Scientist: The target is the ethyl tert-butyl ether degradation protein EthD from Hirsutella.

Target sequence: MPAIVMITYARSPDLQFNHSHYYSTHMPLCNQKWAKYGFQSWDVVEMTEDSPYALMCVMRWTSMEAYQKAMQEEGAEIMADIKNFTNVRPVALKGTVKEQWSAGK

Starting nanobody, numbered sequentially like the target: QVQLVESGGGLAKPGGSLRLSCVATGTGFRPFYMGWYRQAPGKDRELVAEISAGGSAKYADSVKGRFTISRDDAKNAVYLQMSDLKSEDTAVYYCNIEAFRTGSDIFEFFEYWGQGTRVTVSS

Computed backbone of the complex, before any changes:
């Protein structure tokens, strides 16, 4: 069953976030490391001001098992790069897709 | 529990060398960040050197060209080779490791600190 993993970055007065590094280095590193593990797509979402999160990366995987394998085998360099773009410890929210719907496409 | 065992501190003369070692004991975890910090009396703890899982190293300006950080993933160990020691390098040096447990989500990682090893540089 497909999985969605949302990597969240909490909003705070002290938040530092280097968007250039995130888009040009961190996310391409994820693509490089996880391409062979069923990593399907991602969206980086700038959250609205009323959200407790400043930014979220929504990742789509062929399965939760694929995500878990990718993390265990090729996650260490990804984790080490986080300090290069933010001072916030990200929180991962994850689950399996049980139902889906799409309008007119 | 993971424990950090630091060694290699001691007394050195200016211009001398020391090699600090930090070994993370235990199994079922994978370090992705390892670093050395130091704290001199009356000062805040400061970063000395850090090394990522990919081998990328960063150094404080005060130690660039004199200190070298390295890691041995088979032993879950991090090393700090200190050369051309100066009196300003006198401090307690602390090992810092961030790791995730095998089988757990990597975003549920842990941070570990050593007890510290004293380095004294004096004539």
């Amino acid at each position: 069953m497909p999985a969605i993993v949302m990597i969240t970055y909490a909003r705070s007065p002290d938040l530092q976030f280097n968007h250039s590094h995130y888009y040009s280095t961190h996310m391409p590193l994820c693509n490089q490391k996880w391409a062979k593990y069923g990593f399907q797509s991602w969206d980086v979402v700038e959250m609205t001001e009323d959200s407790p999160y400043a930014l979220m990366c929504v990742m789509r995987w062929t399965s939760m098992e694929a995500y878990q394998k990718a993390m265990q085998e090729e996650g260490a360099e990804i984790m080490a790069d986080i300090k290069n773009f933010t001072n916030v410890r990200p929180v991962a929210l994850k689950g399996t897709v049980k139902e889906q719907w799409s309008a007119g496409k | 529990q993971v424990q950090l065992v630091e060694s290699g501190g001691g007394l050195a003369k200016p211009g001398g060398s020391l090699r600090l070692s930090c070994v993370a004991t235990g199994t079922g975890f994978r370090p992705f960040y390892m670093g050395w910090y130091r704290q001199a009396p009356g000062k805040d703890r400061e970063l000395v050197a850090e090394i990522s899982a990919g081998g990328s190293a960063k150094y404080a300006d005060s130690v660039k060209g004199r200190f070298t950080i390295s890691r041995d993933d088979a032993k879950n160990a991090v090393y700090l080779q200190m050369s051309d020691l100066k009196s300003e390098d006198t401090a307690v040096y602390y090992c810092n490791i961030e790791a995730f447990r095998t089988g757990s989500d990597i975003f549920e990682f842990f941070e570990y600190w050593g007890q510290g090893t004293r380095v004294t540089v004096s004539s």

Colleague: Structures and outcomes alike are computed, not measured, with each effect coming from a comparison of predicted interfaces.

Scientist: What does A to Y at position 53, in the binder's CDR2, do?

Colleague: The rank is about level, so the starting design stays. Alanine rests against target A76 and E77, whereas tyrosine lies against K83 in a shifted pose. Binder Y33 moves from target K83 to R89, so contacts seem mostly to be traded.

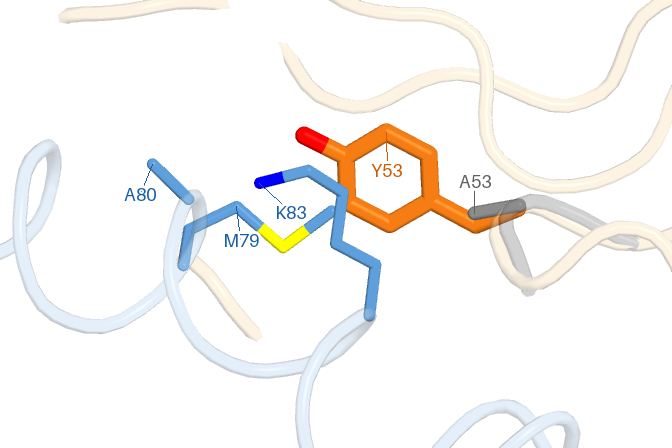
A to Y at position 53 near target M79, A80 and K83, with the old binder overlaid on the new pose (old side chain gray, new orange, target blue). Each close-up shows one of several predicted models, with close polar atoms joined by dashes; the description keeps to bonds found in a majority of the models.

Scientist: And G to R at position 54, next door?

Colleague: That underperforms in silico and is dropped. Arginine leans on target E77, which glycine only grazes, but forms no salt bridge. Binder K58 loses its hydrogen bond to target N84, and binder G103 and S104 lose theirs to Q72. Round for round, contacts can mislead, though, so those losses are only a possible cause.

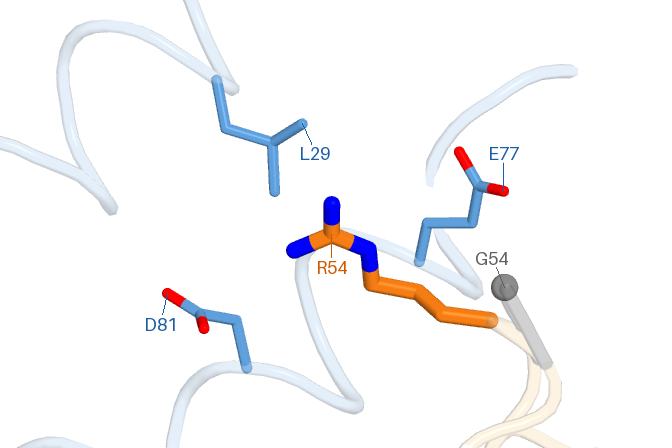
G to R at position 54, with target L29, E77 and D81.

Scientist: What about T to D at position 102, in CDR3?

Colleague: Predicted affinity is essentially unchanged, and threonine stays. Either residue only brushes target Q72, so the added charge has no evident partner.

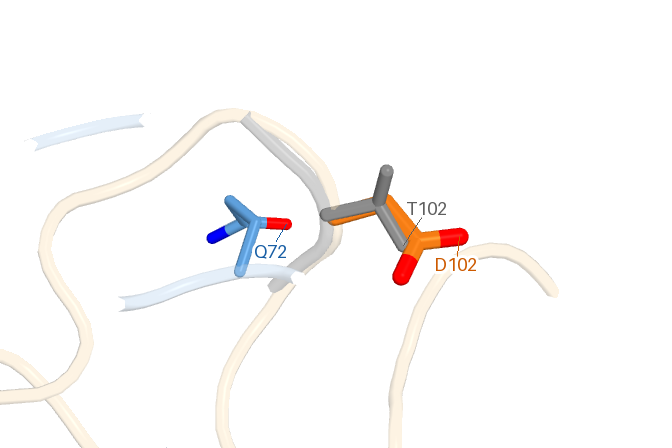
T to D at position 102, with target Q72.

Scientist: Further along CDR3, F to T at position 107?

Colleague: It ranks far lower and is discarded. The ring sits against target I7, M79, P90 and A92, while its backbone hydrogen-bonds to R89. With threonine, no reliable pose emerges. Presumably it gives up that nonpolar contact without supplying anything in its place.

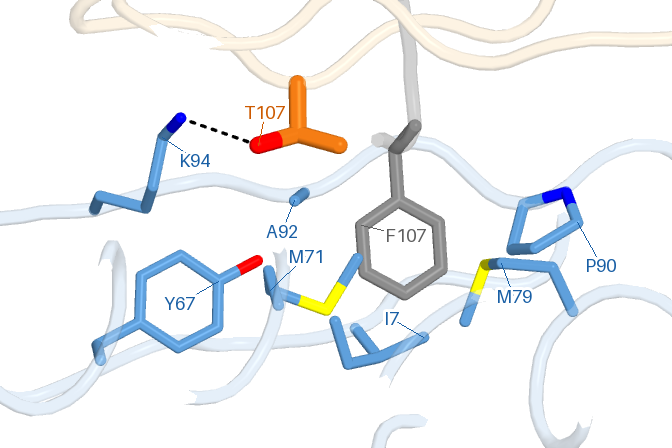
F to T at position 107, with target residues including I7, M79, P90 and A92.

Scientist: How does F to T at position 32, in CDR1, fare?

Colleague: It is superior by the score and becomes the working design. Phenylalanine covers target A76 and M79; threonine sits against M79 and A80. Binder F100 gains contact with target G75 and M79, suggesting that the smaller neighbour makes room on this helix. The same hydrogen bonds disappear as with arginine at 54, so they are apparently dispensable here.

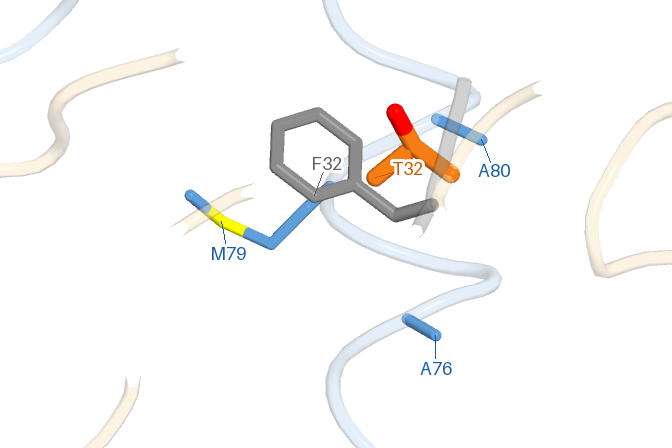
F to T at position 32, with target A76, M79 and A80.

Scientist: What comes of I to V at position 106, in CDR3?

Colleague: The rank hardly moves, so isoleucine remains. In this design neither residue keeps steady contact with the target, which probably explains why trimming a methyl group matters little.

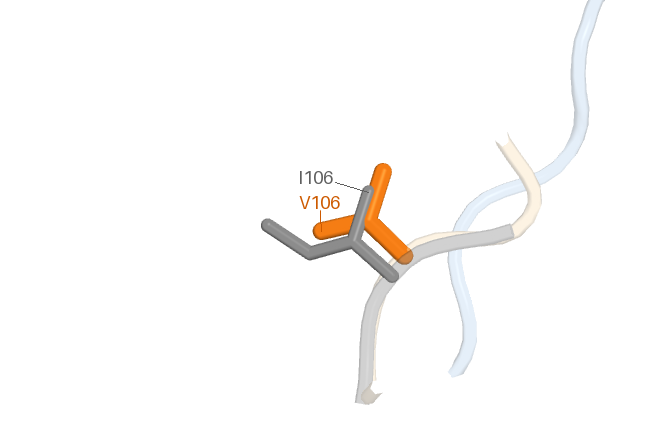
I to V at position 106, with no target residue close enough to draw.

Scientist: And Y to Q at position 33, in CDR1?

Colleague: Predicted affinity falls, and tyrosine is kept. It lies against target A80 and K83 and hydrogen-bonds to the A80 backbone. Glutamine offers just a hydrogen bond to K83, and binder E98 loses its salt bridge to that lysine. The ring may help hold K83 in place.

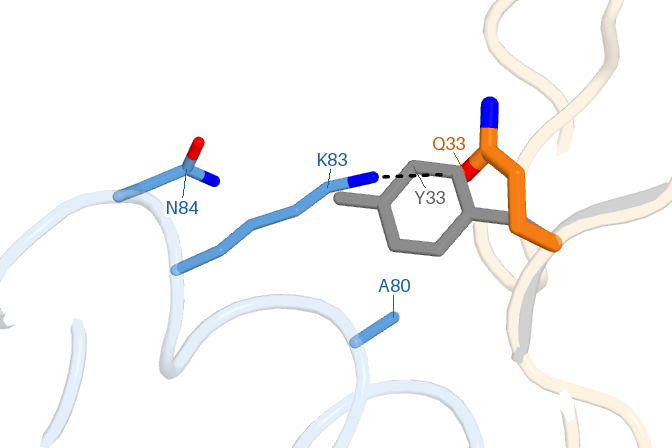
Y to Q at position 33, with target A80, K83 and N84.

Scientist: What happens with F to D at position 107?

Colleague: It outperforms the working design in silico and replaces it. The pose shifts. Where phenylalanine touches target I7, M71, M79, P90 and A92, aspartate forms a salt bridge with K94, a hydrogen bond to Y67 and a backbone pairing with A92 on the strand. Binder E98 also gains a salt bridge to target R89. Aspartate's charge plausibly supplies an anchor that threonine cannot, although threonine was tried before position 32 changed.

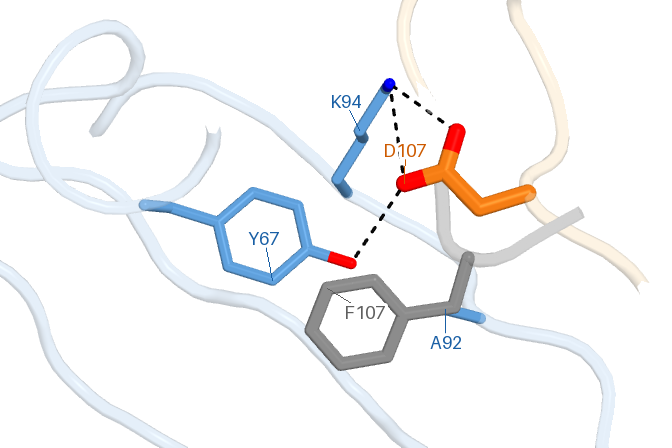
F to D at position 107 near target Y67, A92 and K94, with the old binder overlaid on the new pose.

Scientist: On this design, what does I to V at position 106 do?

Colleague: It is inferior by the score and is not kept. Isoleucine now rests on target V91 and L93, while valine merely skims K94. Binder D107 loses its backbone pairing with target A92, and binder E98 its bridge to R89. The longer side chain seems to matter once it has the strand to grip.

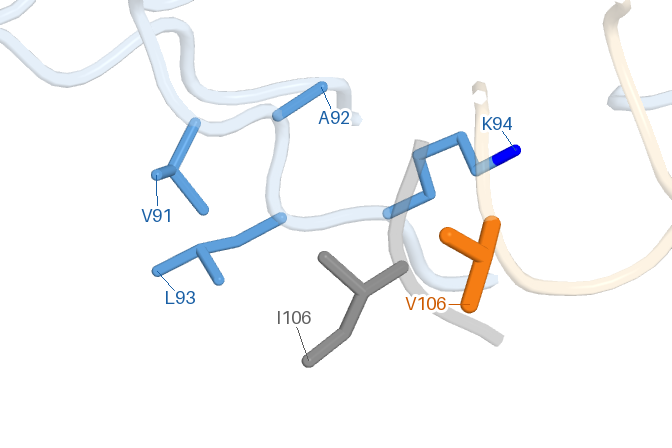
I to V at position 106, with target V91, A92, L93 and K94.

Scientist: How about E to D at position 111, in CDR3?

Colleague: Predicted affinity rises, and the change carries forward. Glutamate has no lasting target contact, but aspartate forms a salt bridge with target R89. The charge is the same, so the shorter side chain probably positions it better. Binder R30 also picks up a hydrogen bond to the backbone of target E73.

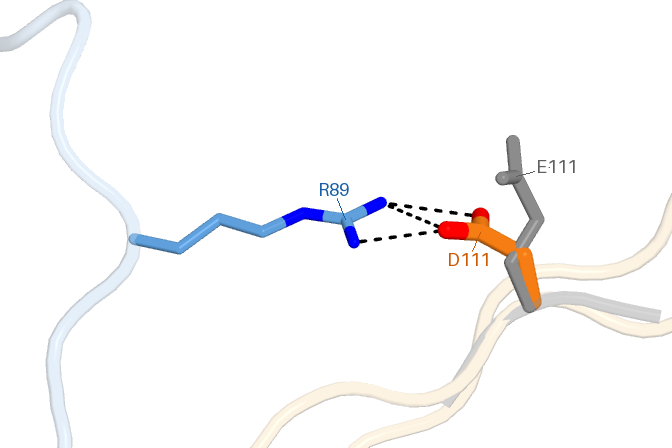
E to D at position 111, with target R89.

Scientist: And the same swap, E to D, at position 98 in CDR3?

Colleague: That ranks much lower, so glutamate stays. It bridges to both target K83 and R89, and the aspartate variant yields no trustworthy pose. Spanning those positive charges likely takes the longer reach.

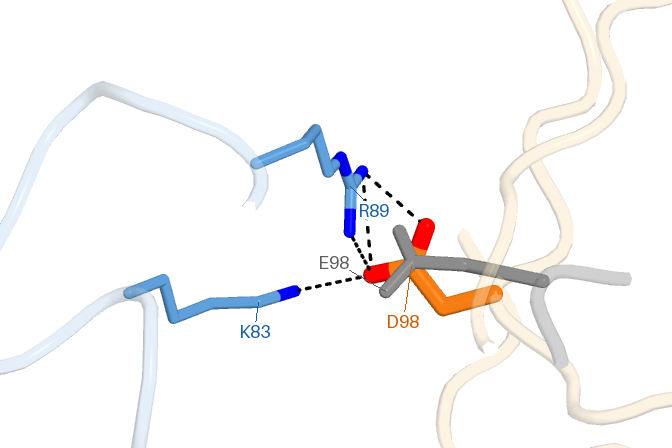
E to D at position 98, with target K83 and R89.

Scientist: Back in CDR2, A to K at position 53?

Colleague: It underperforms badly in silico and is set aside. Alanine sits against target A76; with lysine, the binder's placement is uncertain. Tyrosine was tolerated in the starting design, so size alone is an incomplete explanation. Charge or the altered pose may contribute, but the contacts don't settle it.

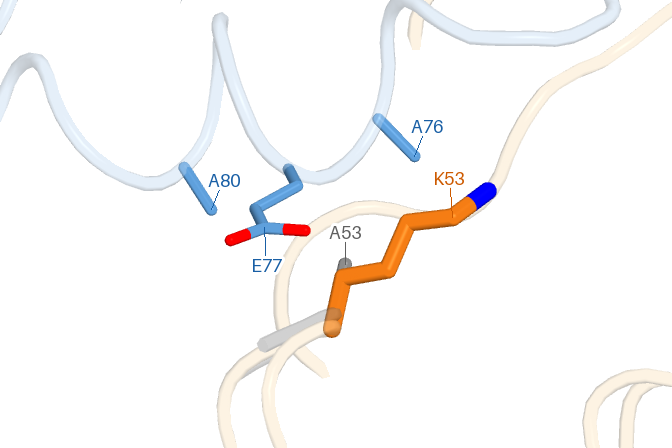
A to K at position 53, overlaid on the earlier design's pose, with target A76, E77 and A80.

Scientist: What about F to A at position 100, in CDR3?

Colleague: Predicted affinity falls sharply, and phenylalanine is retained. Its ring lies against target M71 and M79, whose flexible, nonpolar side chains suit an aromatic partner. Alanine gives no dependable pose, probably because a methyl group cannot fill that space.

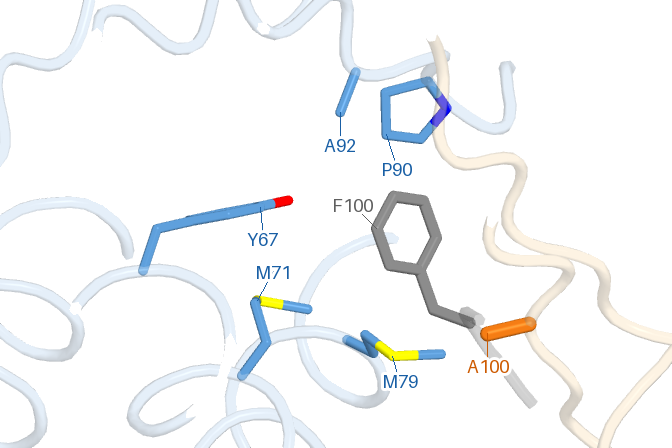
F to A at position 100, with target residues including M71 and M79.

Scientist: And F to D at position 109, also in CDR3?

Colleague: It is far inferior by the score, so the working design stands. Phenylalanine contacts target M79, I82, R89 and P90. Aspartate holds on to R89 alone, adding a salt bridge, and binder T102 loses contact with target Y67 and M71. The new charge pair apparently cannot repay the lost nonpolar packing.

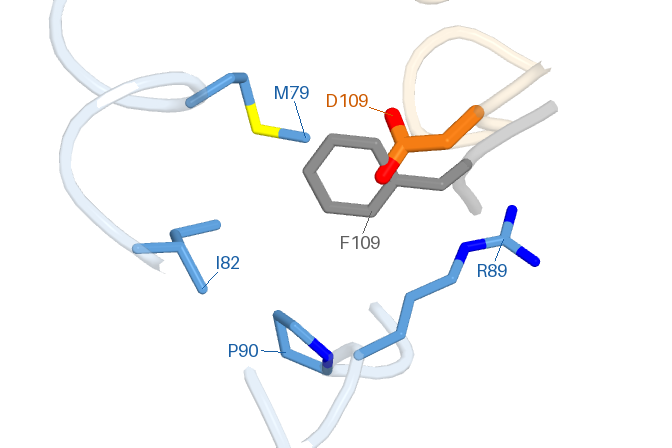
F to D at position 109, with target M79, I82, R89 and P90.

Scientist: What does R to I at position 30, in CDR1, bring?

Colleague: It ranks higher and is adopted. Arginine hydrogen-bonds to the backbone of target E73, whereas isoleucine settles against M71, Q72 and A76. Binder T32 lets go of target A76, and binder T102 of Y67. A branched, nonpolar side chain seems to suit this helix face better than a flexible, charged one.

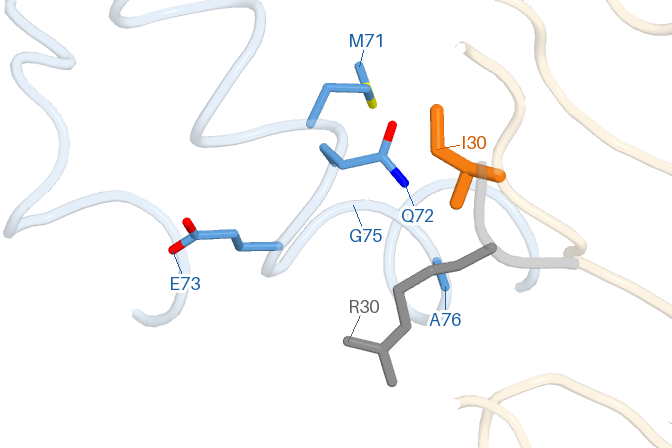
R to I at position 30, with target residues including M71, Q72, E73 and A76.

Scientist: And S to D at position 104, in CDR3?

Colleague: It performs about equally in silico, and serine stays. The serine's backbone hydrogen-bonds to target K94; aspartate scarcely reaches that lysine, and binder T102 loses its own backbone bond to it. The contacts don't explain why this costs so little.

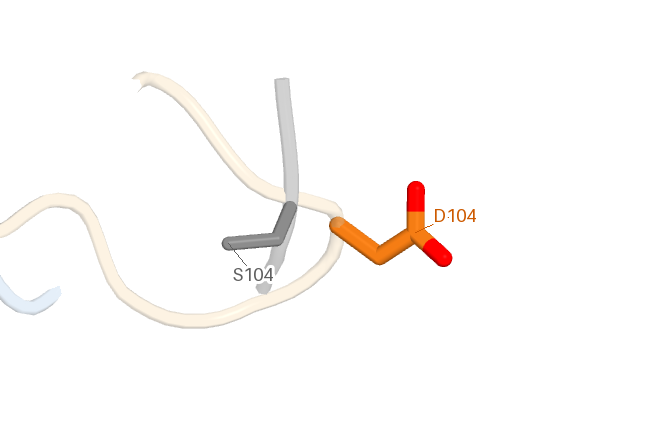
S to D at position 104, with no target residue close enough to draw.

Scientist: Which design is best overall?

Colleague: The one combining F to T at position 32, F to D at 107, E to D at 111 and R to I at 30. It ranks far higher than the start, with a confidently predicted interface.

Final sequence: QVQLVESGGGLAKPGGSLRLSCVATGTGFIPTYMGWYRQAPGKDRELVAEISAGGSAKYADSVKGRFTISRDDAKNAVYLQMSDLKSEDTAVYYCNIEAFRTGSDIDEFFDYWGQGTRVTVSS

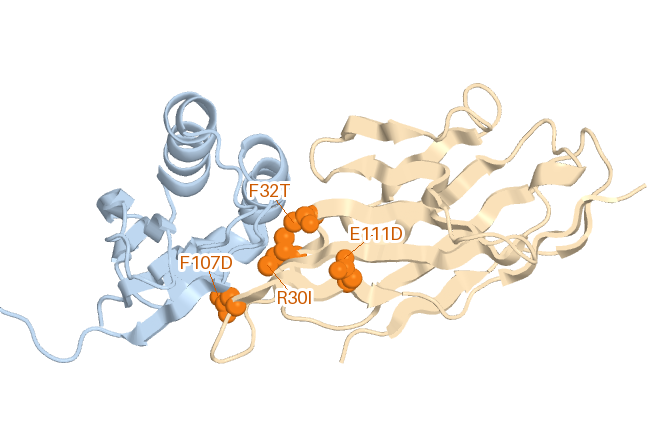
The whole final complex, with the target pale blue, the binder pale orange and side chains that differ from the start as orange spheres.

Scientist: So what does this target want from a binder?

Colleague: The predictions favor nonpolar cover for the target surface around M71, M79 and I82, supplied by binder I30, F100 and F109, with compact threonine at 32 and tyrosine at 33 against target A80 and K83. They also favor well-placed acids on the binder: glutamate at 98 for target K83 and R89, aspartate at 111 for R89, and aspartate at 107 for K94. Beside it, binder I106 rests on the target strand at L93.

They disfavor shortening binder positions 98 or 106 in this pose, removing the rings at 33, 100 or 109, threonine at 107, lysine at 53 and arginine at 54. Extra acids at 102 or 104, which find no salt bridge, bring no predicted gain.